Client: What is the target?

Consultant: A bacterial protein from a nuclease family of the HNH/ENDO VII superfamily, with a conserved AHH motif.

Client: Here are the starting sequences.

Target: MDPFGLDTSSDAAILRANMIRDGIDTPNYSNSAHHIVMSNSTDPNMISLRSQMTNIGIDINDSSNGVFLPTSSKVKNDFNLDAHAHSRVHTNEYKKNVFERLKDITDPDKFKNELEKIGKELSEGTFKIKCN

Binder, an 83-residue miniprotein: VIEEEDFEDEEDREDYREIIELLDQDDASAPEYILEILRDAIESSRDRRSRRRFRRLYRRLLRLYRRGDYNPAEMRRFIRSRA

Co-folded model of the target and the binder:
Amino acid sequence: MDPFGLDTSSDAAILRANMIRDGIDTPNYSNSAHHIVMSNSTDPNMISLRSQMTNIGIDINDSSNGVFLPTSSKVKNDFNLDAHAHSRVHTNEYKKNVFERLKDITDPDKFKNELEKIGKELSEGTFKIKCN
Amino acid sequence: VIEEEDFEDEEDREDYREIIELLDQDDASAPEYILEILRDAIESSRDRRSRRRFRRLYRRLLRLYRRGDYNPAEMRRFIRSRA
Repeated sequence: MDPFGLDTSSDAAILRANMIRDGIDTPNYSNSAHHIVMSNSTDPNMISLRSQMTNIGIDINDSSNGVFLPTSSKVKNDFNLDAHAHSRVHTNEYKKNVFERLKDITDPDKFKNELEKIGKELSEGTFKIKCN
Repeated sequence: VIEEEDFEDEEDREDYREIIELLDQDDASAPEYILEILRDAIESSRDRRSRRRFRRLYRRLLRLYRRGDYNPAEMRRFIRSRA
């Protein structure tokens, strides 16, 4: 039962299954399967990107839209991880930057390639999630 | 009233700012993200007073969320009234 009341367990479980099916290694630390374009946010930028993905034929739960992140700052620190913690990633700056990176891409293969780049940057802790 | 200046640790101030920014956004998923920040902040903050403040916010938001009664204005009033 999800005490937070968001059906993230349903979409997150589908995304995780797709990532595993597609050969993405699951980390050995406590992790979340994170949607790069968020599946449940009602932020206008995320709504716009989800509509765009539908129009170009990319499922929100496609493995290219997923990245494994440590669940918390504690896990990130305990395992000395560069990756952003899932608990910290859902900022307004994050949503803005994901939108700006993807908003003009209409080719599905280019869109997926950019998703994979964003996922790599999240795993490296270099994707901007905070204003300077 | 809980204000940014009540947090001496810069990481705690950043967490507070992020919570306020999410409360100001019209995103139905915001309560889950705020709860995640609060849980992480309670676990990681080195300042006992900050942890107490975050814990109060967490319990209030969690109660509202579980009942389906999340209201950003009510949560903002709670923050402002608990000085």

Where do they meet?

Consultant: Mostly on target loops, around Met38 to Asp43 and His86 to Thr91, with Ser73, Lys74, Asn92, Lys95 and Lys130 also involved. The binder presents its second and third helices and the loop between them. All structures and outcomes here are computed predictions, untested by experiment.

Client: Each trial changes the reference, meaning the best binder so far. How does Gln25 to Asn, Tyr33 to Lys and Asp40 to Asn rank?

Consultant: Far below the reference in predicted binding, with no reliable pose. In the reference, Gln25 rests on target Asn92, Tyr33 lies against target Met38 and His90, and Asp40 pairs with target Arg88. Losing an aromatic ring and a charge could both matter.

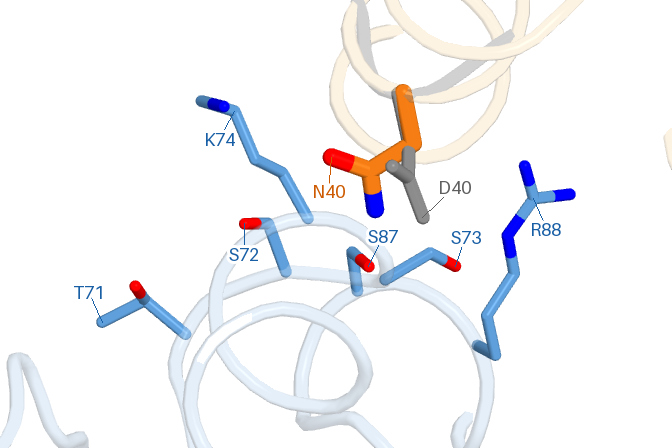
Binder Asp40 to Asn, overlaid on the reference pose near target Ser73, Ser87 and Arg88, with the old side chain gray, the new orange and target residues blue. Here and below, any dashes link polar atoms that lie close in one sampled model; the discussion ignores those that don't recur across predictions.

Client: Are Asp27 to Glu, Glu32 to Val and Leu35 to Trp beneficial?

Consultant: No, they are predicted to be detrimental. In the loop, the longer Glu27 keeps the salt bridge to target Lys95, but loses hydrogen bonds to target Thr42 and approaches the like-charged target Asp43. New packing by Val32 and Trp35 around target Phe4 apparently cannot compensate.

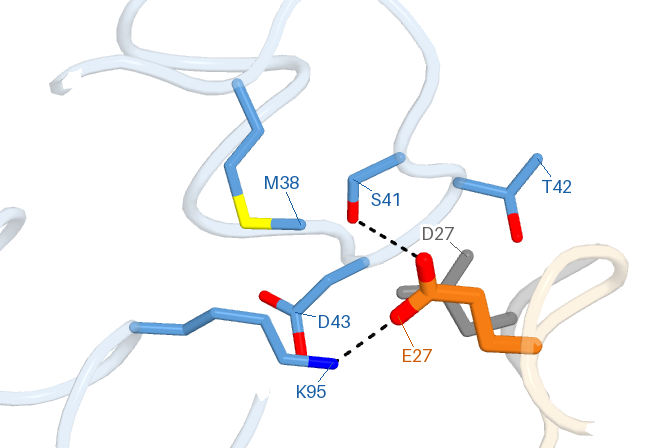
Binder Asp27 to Glu, with target Ser41, Thr42, Asp43 and Lys95.

Client: Is Glu21 to Asp with Ser29 to Glu an upgrade?

Consultant: Yes, a predicted upgrade, and it becomes the reference. Position 21 keeps its backbone hydrogen bond to target Asn92. In helix 3, Glu29 trades serine's hydrogen bond to target Asn40 for packing against that residue and target Ser41. The broader contact may help, though neither change is tested alone.

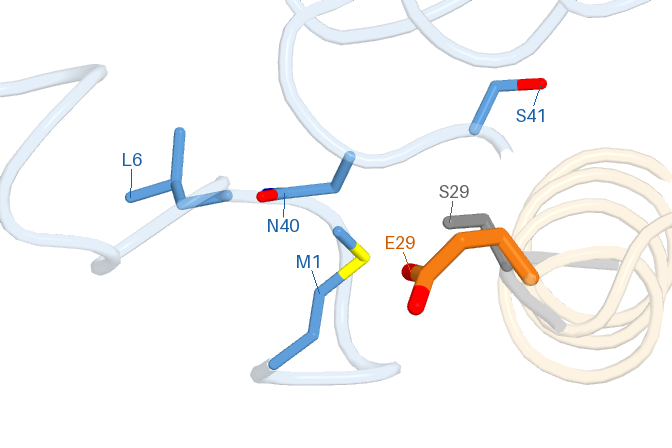
Binder Ser29 to Glu, with target Asn40 and Ser41.

Client: Are Glu14 to Asp and Glu29 to Asp favourable or unfavourable?

Consultant: Strongly unfavourable, as modelled. Asp14 still pairs with target Lys130, while Asp29 stays against target Asn40 and swaps packing on target Ser41 for a hydrogen bond to its backbone. Such modest differences don't explain the drop.

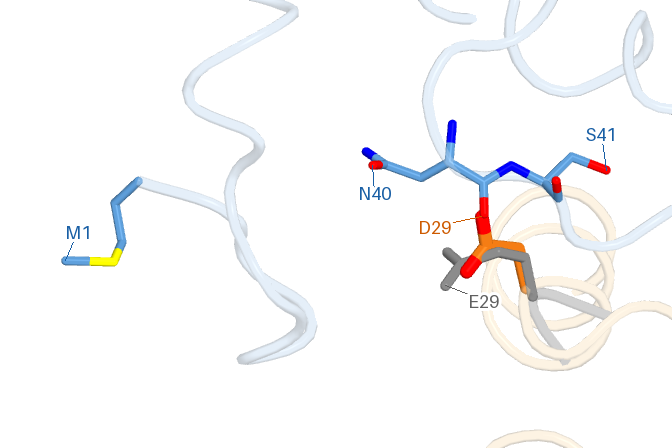
Binder Glu29 to Asp, with target Asn40 and Ser41.

Client: Which way do Asp27 to Ser, Glu36 to Leu and Asp40 to Tyr shift affinity?

Consultant: Predicted affinity falls sharply, and the binder sits differently. Ser27 loses the hold on target Ser41, Thr42 and Lys95. Leu36 leaves target Ser87 and His90 for Phe4 and Thr71, and Tyr40 leaves target Ser73, Ser87 and Arg88 for Lys74, Val75 and Asp78. The three acids probably help fix the binder's position.

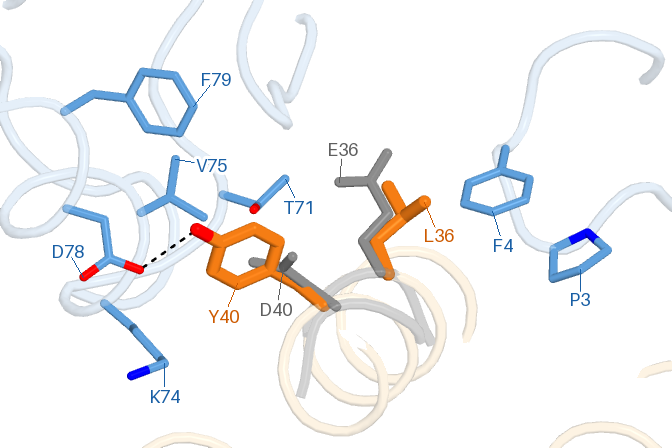
Binder Asp40 to Tyr and Glu36 to Leu, with the old binder overlaid on the new pose near target Phe4, Thr71, Lys74 and Asp78.

Client: Where would you place Gln25 to Lys, Glu32 to Tyr and Asp40 to Ser?

Consultant: Far below the reference, with no dependable pose predicted. Glu32 hardly meets the target, but Gln25 hydrogen-bonds to target Asn92 and Lys95, where another lysine could be repelled. Ser40 also lacks the charge to pair with target Arg88.

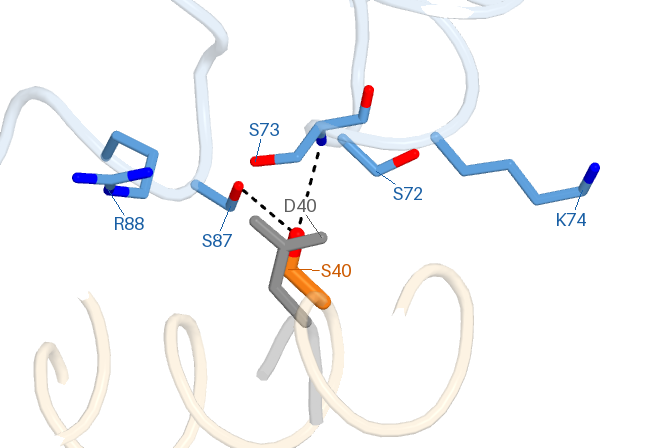
Binder Asp40 to Ser, with target Ser73, Ser87 and Arg88.

Client: Do Glu36 to Arg, Ser44 to Arg and Tyr65 to His benefit engagement?

Consultant: No, they are predicted to be very detrimental. Arg36 loses glutamate's hydrogen bond to target His90, Arg44 comes close to target Arg88, and His65 gives up only a faint contact. Positive charge probably suits this basic patch poorly.

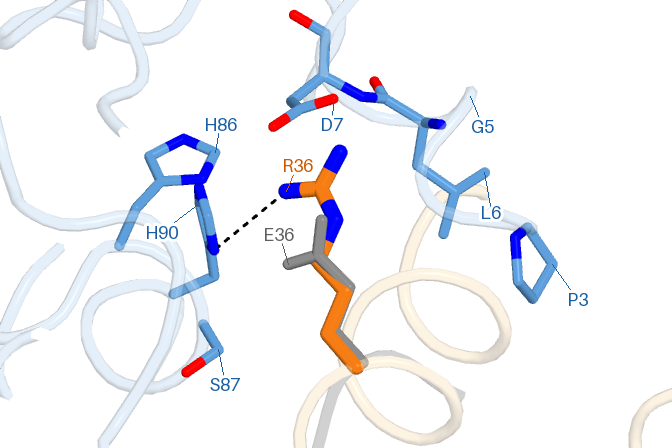
Binder Glu36 to Arg, with target Leu6, His86, Ser87 and His90.

Client: Would Glu11 to Gln and Ile37 to Leu be an upgrade?

Consultant: Yes, a predicted upgrade, and both carry forward. Gln11 only grazes target Arg88, but Leu37 packs against it where isoleucine merely brushed it. Leucine's shape may better fit arginine's hydrocarbon stem. Binder Glu36 also switches its hydrogen bond from target His90 to His86.

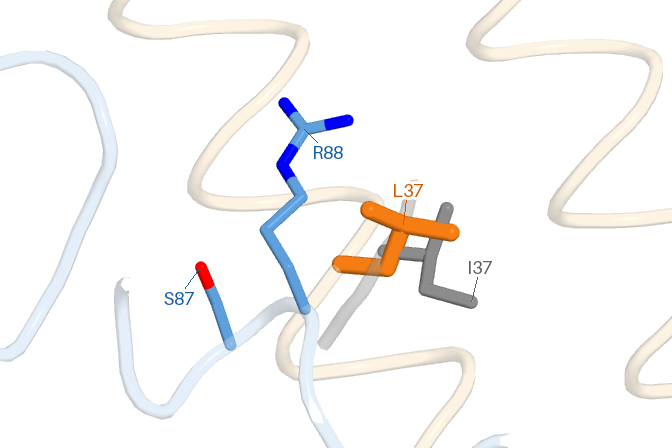
Binder Ile37 to Leu, with target Ser87 and Arg88.

Client: What is the verdict on Gln25 to Met and Glu43 to Ala?

Consultant: Unfavourable in the prediction, and the pose moves. Met25 lies against target Thr91, Asn92 and Lys95, but loses glutamine's hydrogen bonds to target His90 and Lys95. Ala43 gives up glutamate's contacts with target Ser72 and Lys74. Packing seems a poor substitute for these polar links.

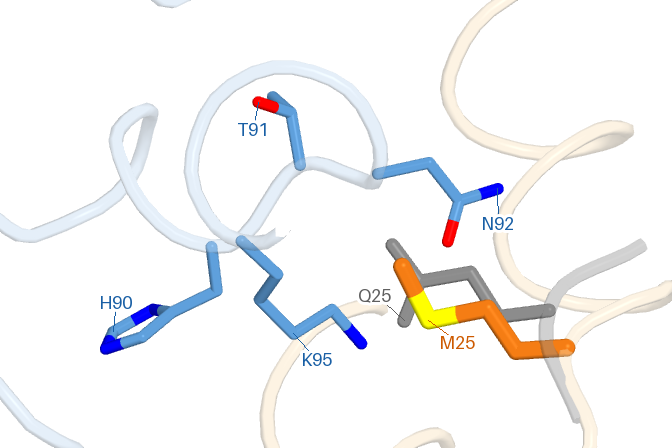
Binder Gln25 to Met, with target His90, Thr91, Asn92 and Lys95.

Client: Where does affinity go with Asp15 to Glu and Ala28 to His?

Consultant: Steeply downward in the model, which finds no convincing pose. In the reference, Asp15 pairs with target Arg88, while Ala28 sits against target Thr42 and bonds to it through its own backbone. Histidine may be too bulky there.

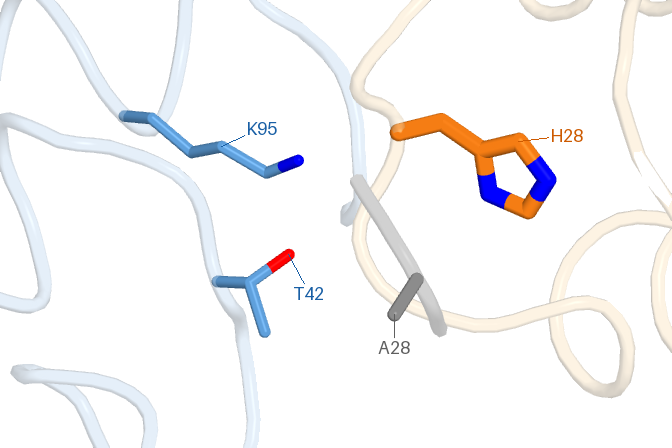
Binder Ala28 to His, overlaid on the reference pose near target Thr42 and Lys95.

Client: How do Glu36 to Ser, Asp40 to Gln and Glu43 to Ser rank?

Consultant: Far below the reference, with no settled pose predicted. These helix 3 acids normally engage target His86, Ser87, Arg88 and Ser72 to Lys74. The replacements remain polar, so charge or side-chain length likely matters.

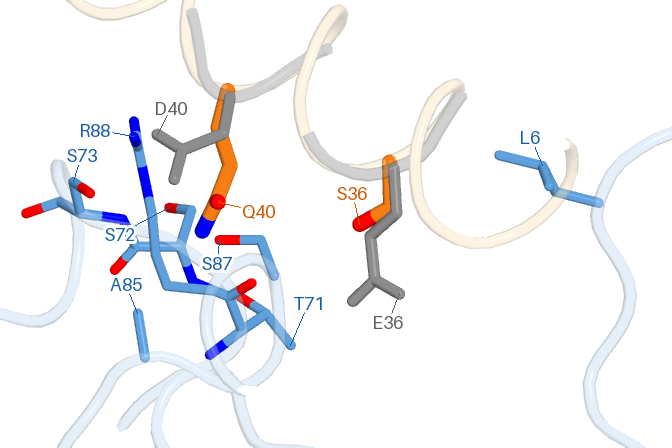
Binder Asp40 to Gln and Glu36 to Ser, overlaid on the reference pose near target Ser73, Ser87 and Arg88.

Client: Can Asp40 to Ser with Ser44 to Pro be called beneficial?

Consultant: No, it is predicted to be highly detrimental, and the binder shifts. Aspartate's bonds to target Ser73, Ser87 and Arg88 vanish, leaving Ser40 just brushing target Ser72. Pro44 makes no lasting contact and may also disturb helix 3.

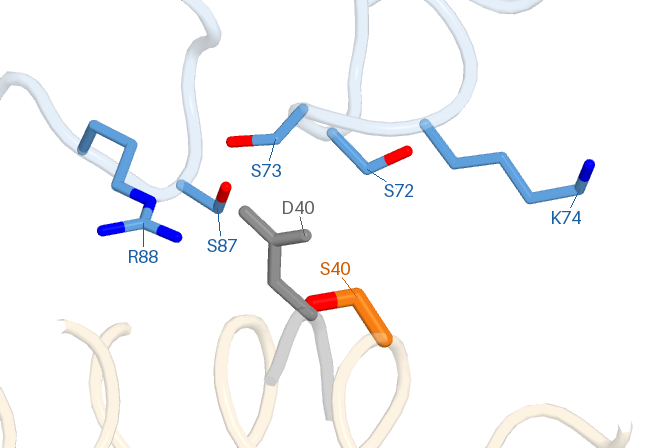
Binder Asp40 to Ser, with target Ser72, Ser73, Ser87 and Arg88.

Client: Are Asp6 to Gln, Leu22 to Tyr and Leu64 to Ala an upgrade?

Consultant: Yes, a predicted upgrade, and all three join the reference. In helix 2, Leu22 scarcely reached target His90. Tyr22 packs against target His90 and Thr91 and hydrogen-bonds to the backbone of target Arg88 and His90. Its ring and hydroxyl plausibly explain the gain, since positions 6 and 64 make no steady contact, but it isn't tested alone.

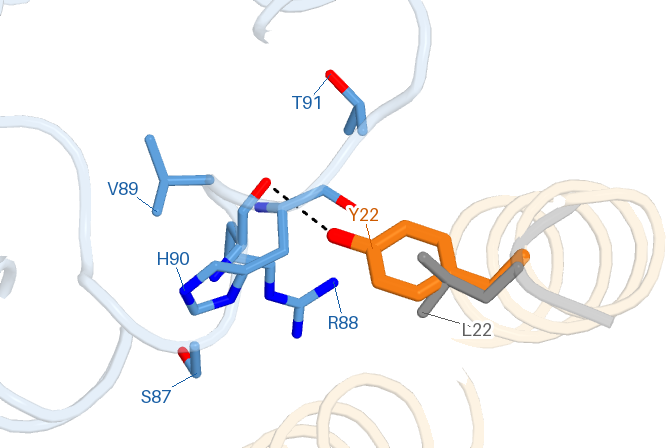
Binder Leu22 to Tyr, with target Arg88, His90 and Thr91.

Client: Is Gln25 to Leu with Asp27 to Ser favourable?

Consultant: It is computed to be very unfavourable, with no trustworthy pose. Both original loop residues bond to target Lys95, with Gln25 also holding target His90 and Asp27 holding target Ser41 and Thr42. Nonpolar leucine and short, neutral serine probably cannot sustain that network.

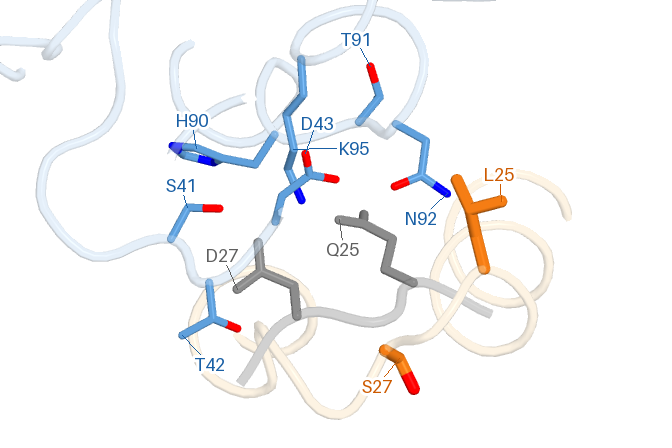
Binder Asp27 to Ser and Gln25 to Leu, overlaid on the reference pose near target Ser41, Thr42, His90 and Lys95.

Client: How does affinity move with Gln25 to Tyr, Glu36 to Gln and Leu37 to Asp?

Consultant: It is expected to drop steeply, and the pose becomes uncertain. Tyrosine may crowd glutamine's place by target His90 and Lys95, Gln36 removes a charge beside target His86, and Asp37 replaces the nonpolar surface against target Arg88. Their effects can't be separated.

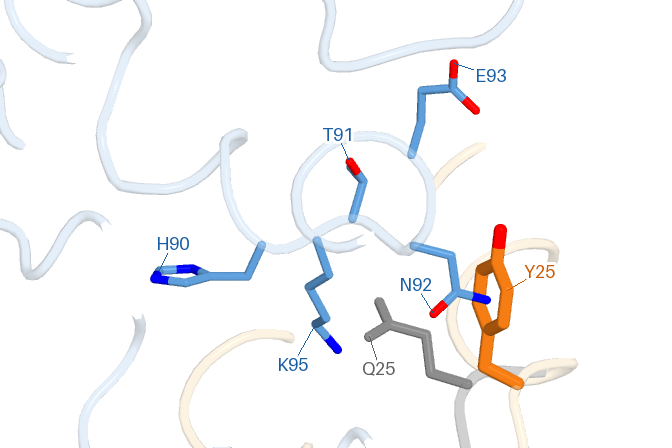
Binder Gln25 to Tyr, overlaid on the reference pose near target His90, Asn92 and Lys95.

Client: How do Glu4 to Pro, Ser44 to Val and Met75 to Leu compare?

Consultant: About level in predicted binding, so the reference stays. Val44 packs against target Ser73 and Lys74, which serine only skimmed, without evident benefit. Positions 4 and 75 have no steady target contact before or after.

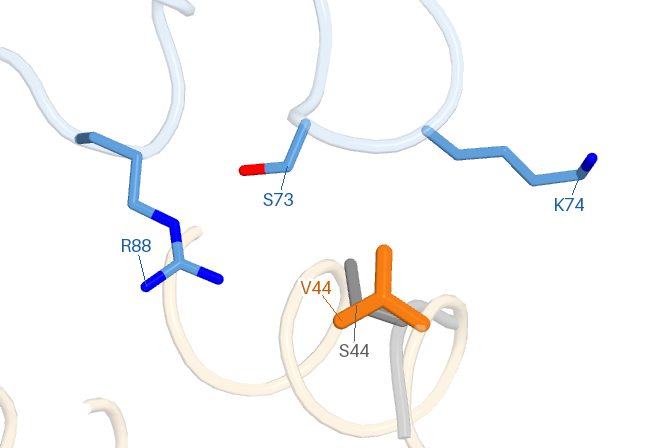
Binder Ser44 to Val, with target Ser73, Lys74 and Arg88.

Client: Are Gln25 to Arg and Tyr65 to Leu beneficial?

Consultant: No, the model finds them detrimental. Arg25 stays against target Asn92 but loses the hydrogen bonds to target His90 and Lys95, and binder Glu18 loses its salt bridges. Leu65 gains contact with target Phe4, apparently too little to offset this.

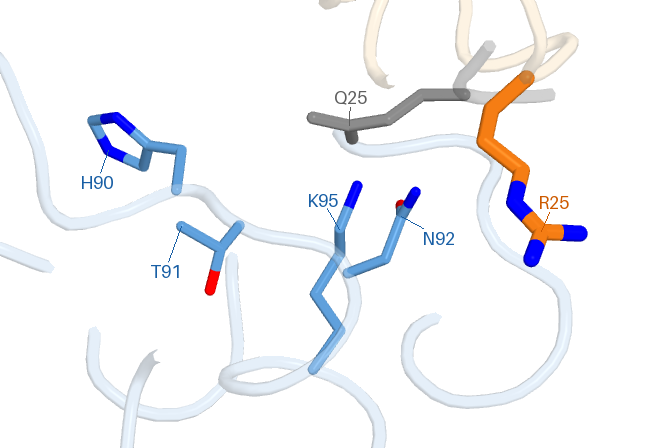
Binder Gln25 to Arg, with target His90, Asn92 and Lys95.

Client: Do Asp15 to Glu, Glu18 to Gln and Tyr22 to Leu make an upgrade?

Consultant: No, a predicted downgrade. Glu15 still pairs with target Arg88, but Gln18 exchanges salt bridges to target Arg88 and Lys130 for hydrogen bonding to Arg88. Leu22 loses tyrosine's hydrogen bonds and most of its packing. Either loss could be responsible.

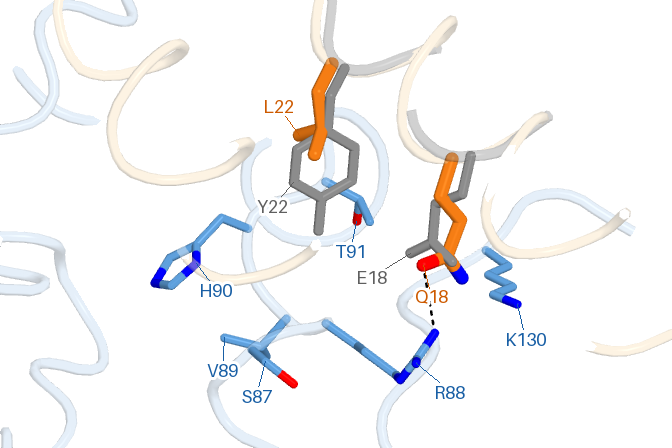
Binder Tyr22 to Leu and Glu18 to Gln, with target Arg88, His90, Thr91 and Lys130.

Client: Are Glu18 to Ile and Asp26 to Pro favourable or unfavourable?

Consultant: Markedly unfavourable, as predicted. Ile18 rests on target Thr91 but cannot pair with target Arg88 or Lys130. Pro26 loses only light contact with target Thr42 and Asp43, though it may distort the loop. Binder Tyr22 and Gln25 each lose a hydrogen bond too.

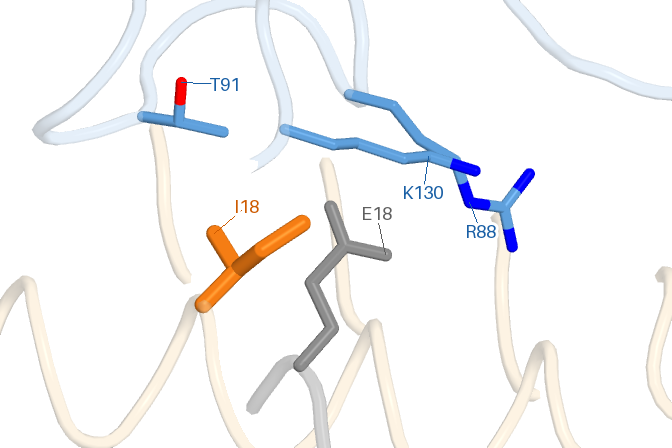
Binder Glu18 to Ile, with target Arg88, Thr91 and Lys130.

Client: Which design is best overall?

Consultant: The one combining Gln6, Gln11, Asp21, Tyr22, Glu29, Leu37 and Ala64. It is predicted to bind far better than the start, with a confidently modelled interface.

Its sequence: VIEEEQFEDEQDREDYREIIDYLDQDDAEAPEYILELLRDAIESSRDRRSRRRFRRLYRRLLRAYRRGDYNPAEMRRFIRSRA

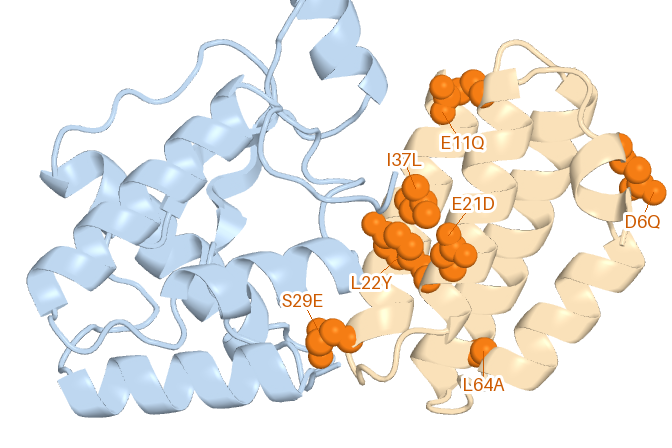
The final complex, with the target pale blue, the binder pale orange and side chains that differ from the start as orange spheres.

Client: What does this target want from a binder?

Consultant: The predictions favour acids facing its basic and polar residues, although the changes always come in groups, so individual roles are inferred. Binder Asp15, Glu18 and Asp40 surround target Arg88, with Asp40 also bonding to target Ser73 and Ser87. Binder Glu36 meets target His86, and Glu43 meets target Ser72 and Lys74. In the binder's loop, the favoured set is Gln25 and Asp27 for hydrogen bonding around target Lys95, and a small Ala28 against target Thr42.

For packing, they favour binder Tyr22 and Tyr33 at target His90, Leu37 against target Arg88, and Glu29 against target Asn40. They argue against neutralising the interface acids, adding positive charge near target Arg88 or Lys95, and trading the loop's hydrogen bonds for hydrophobic bulk.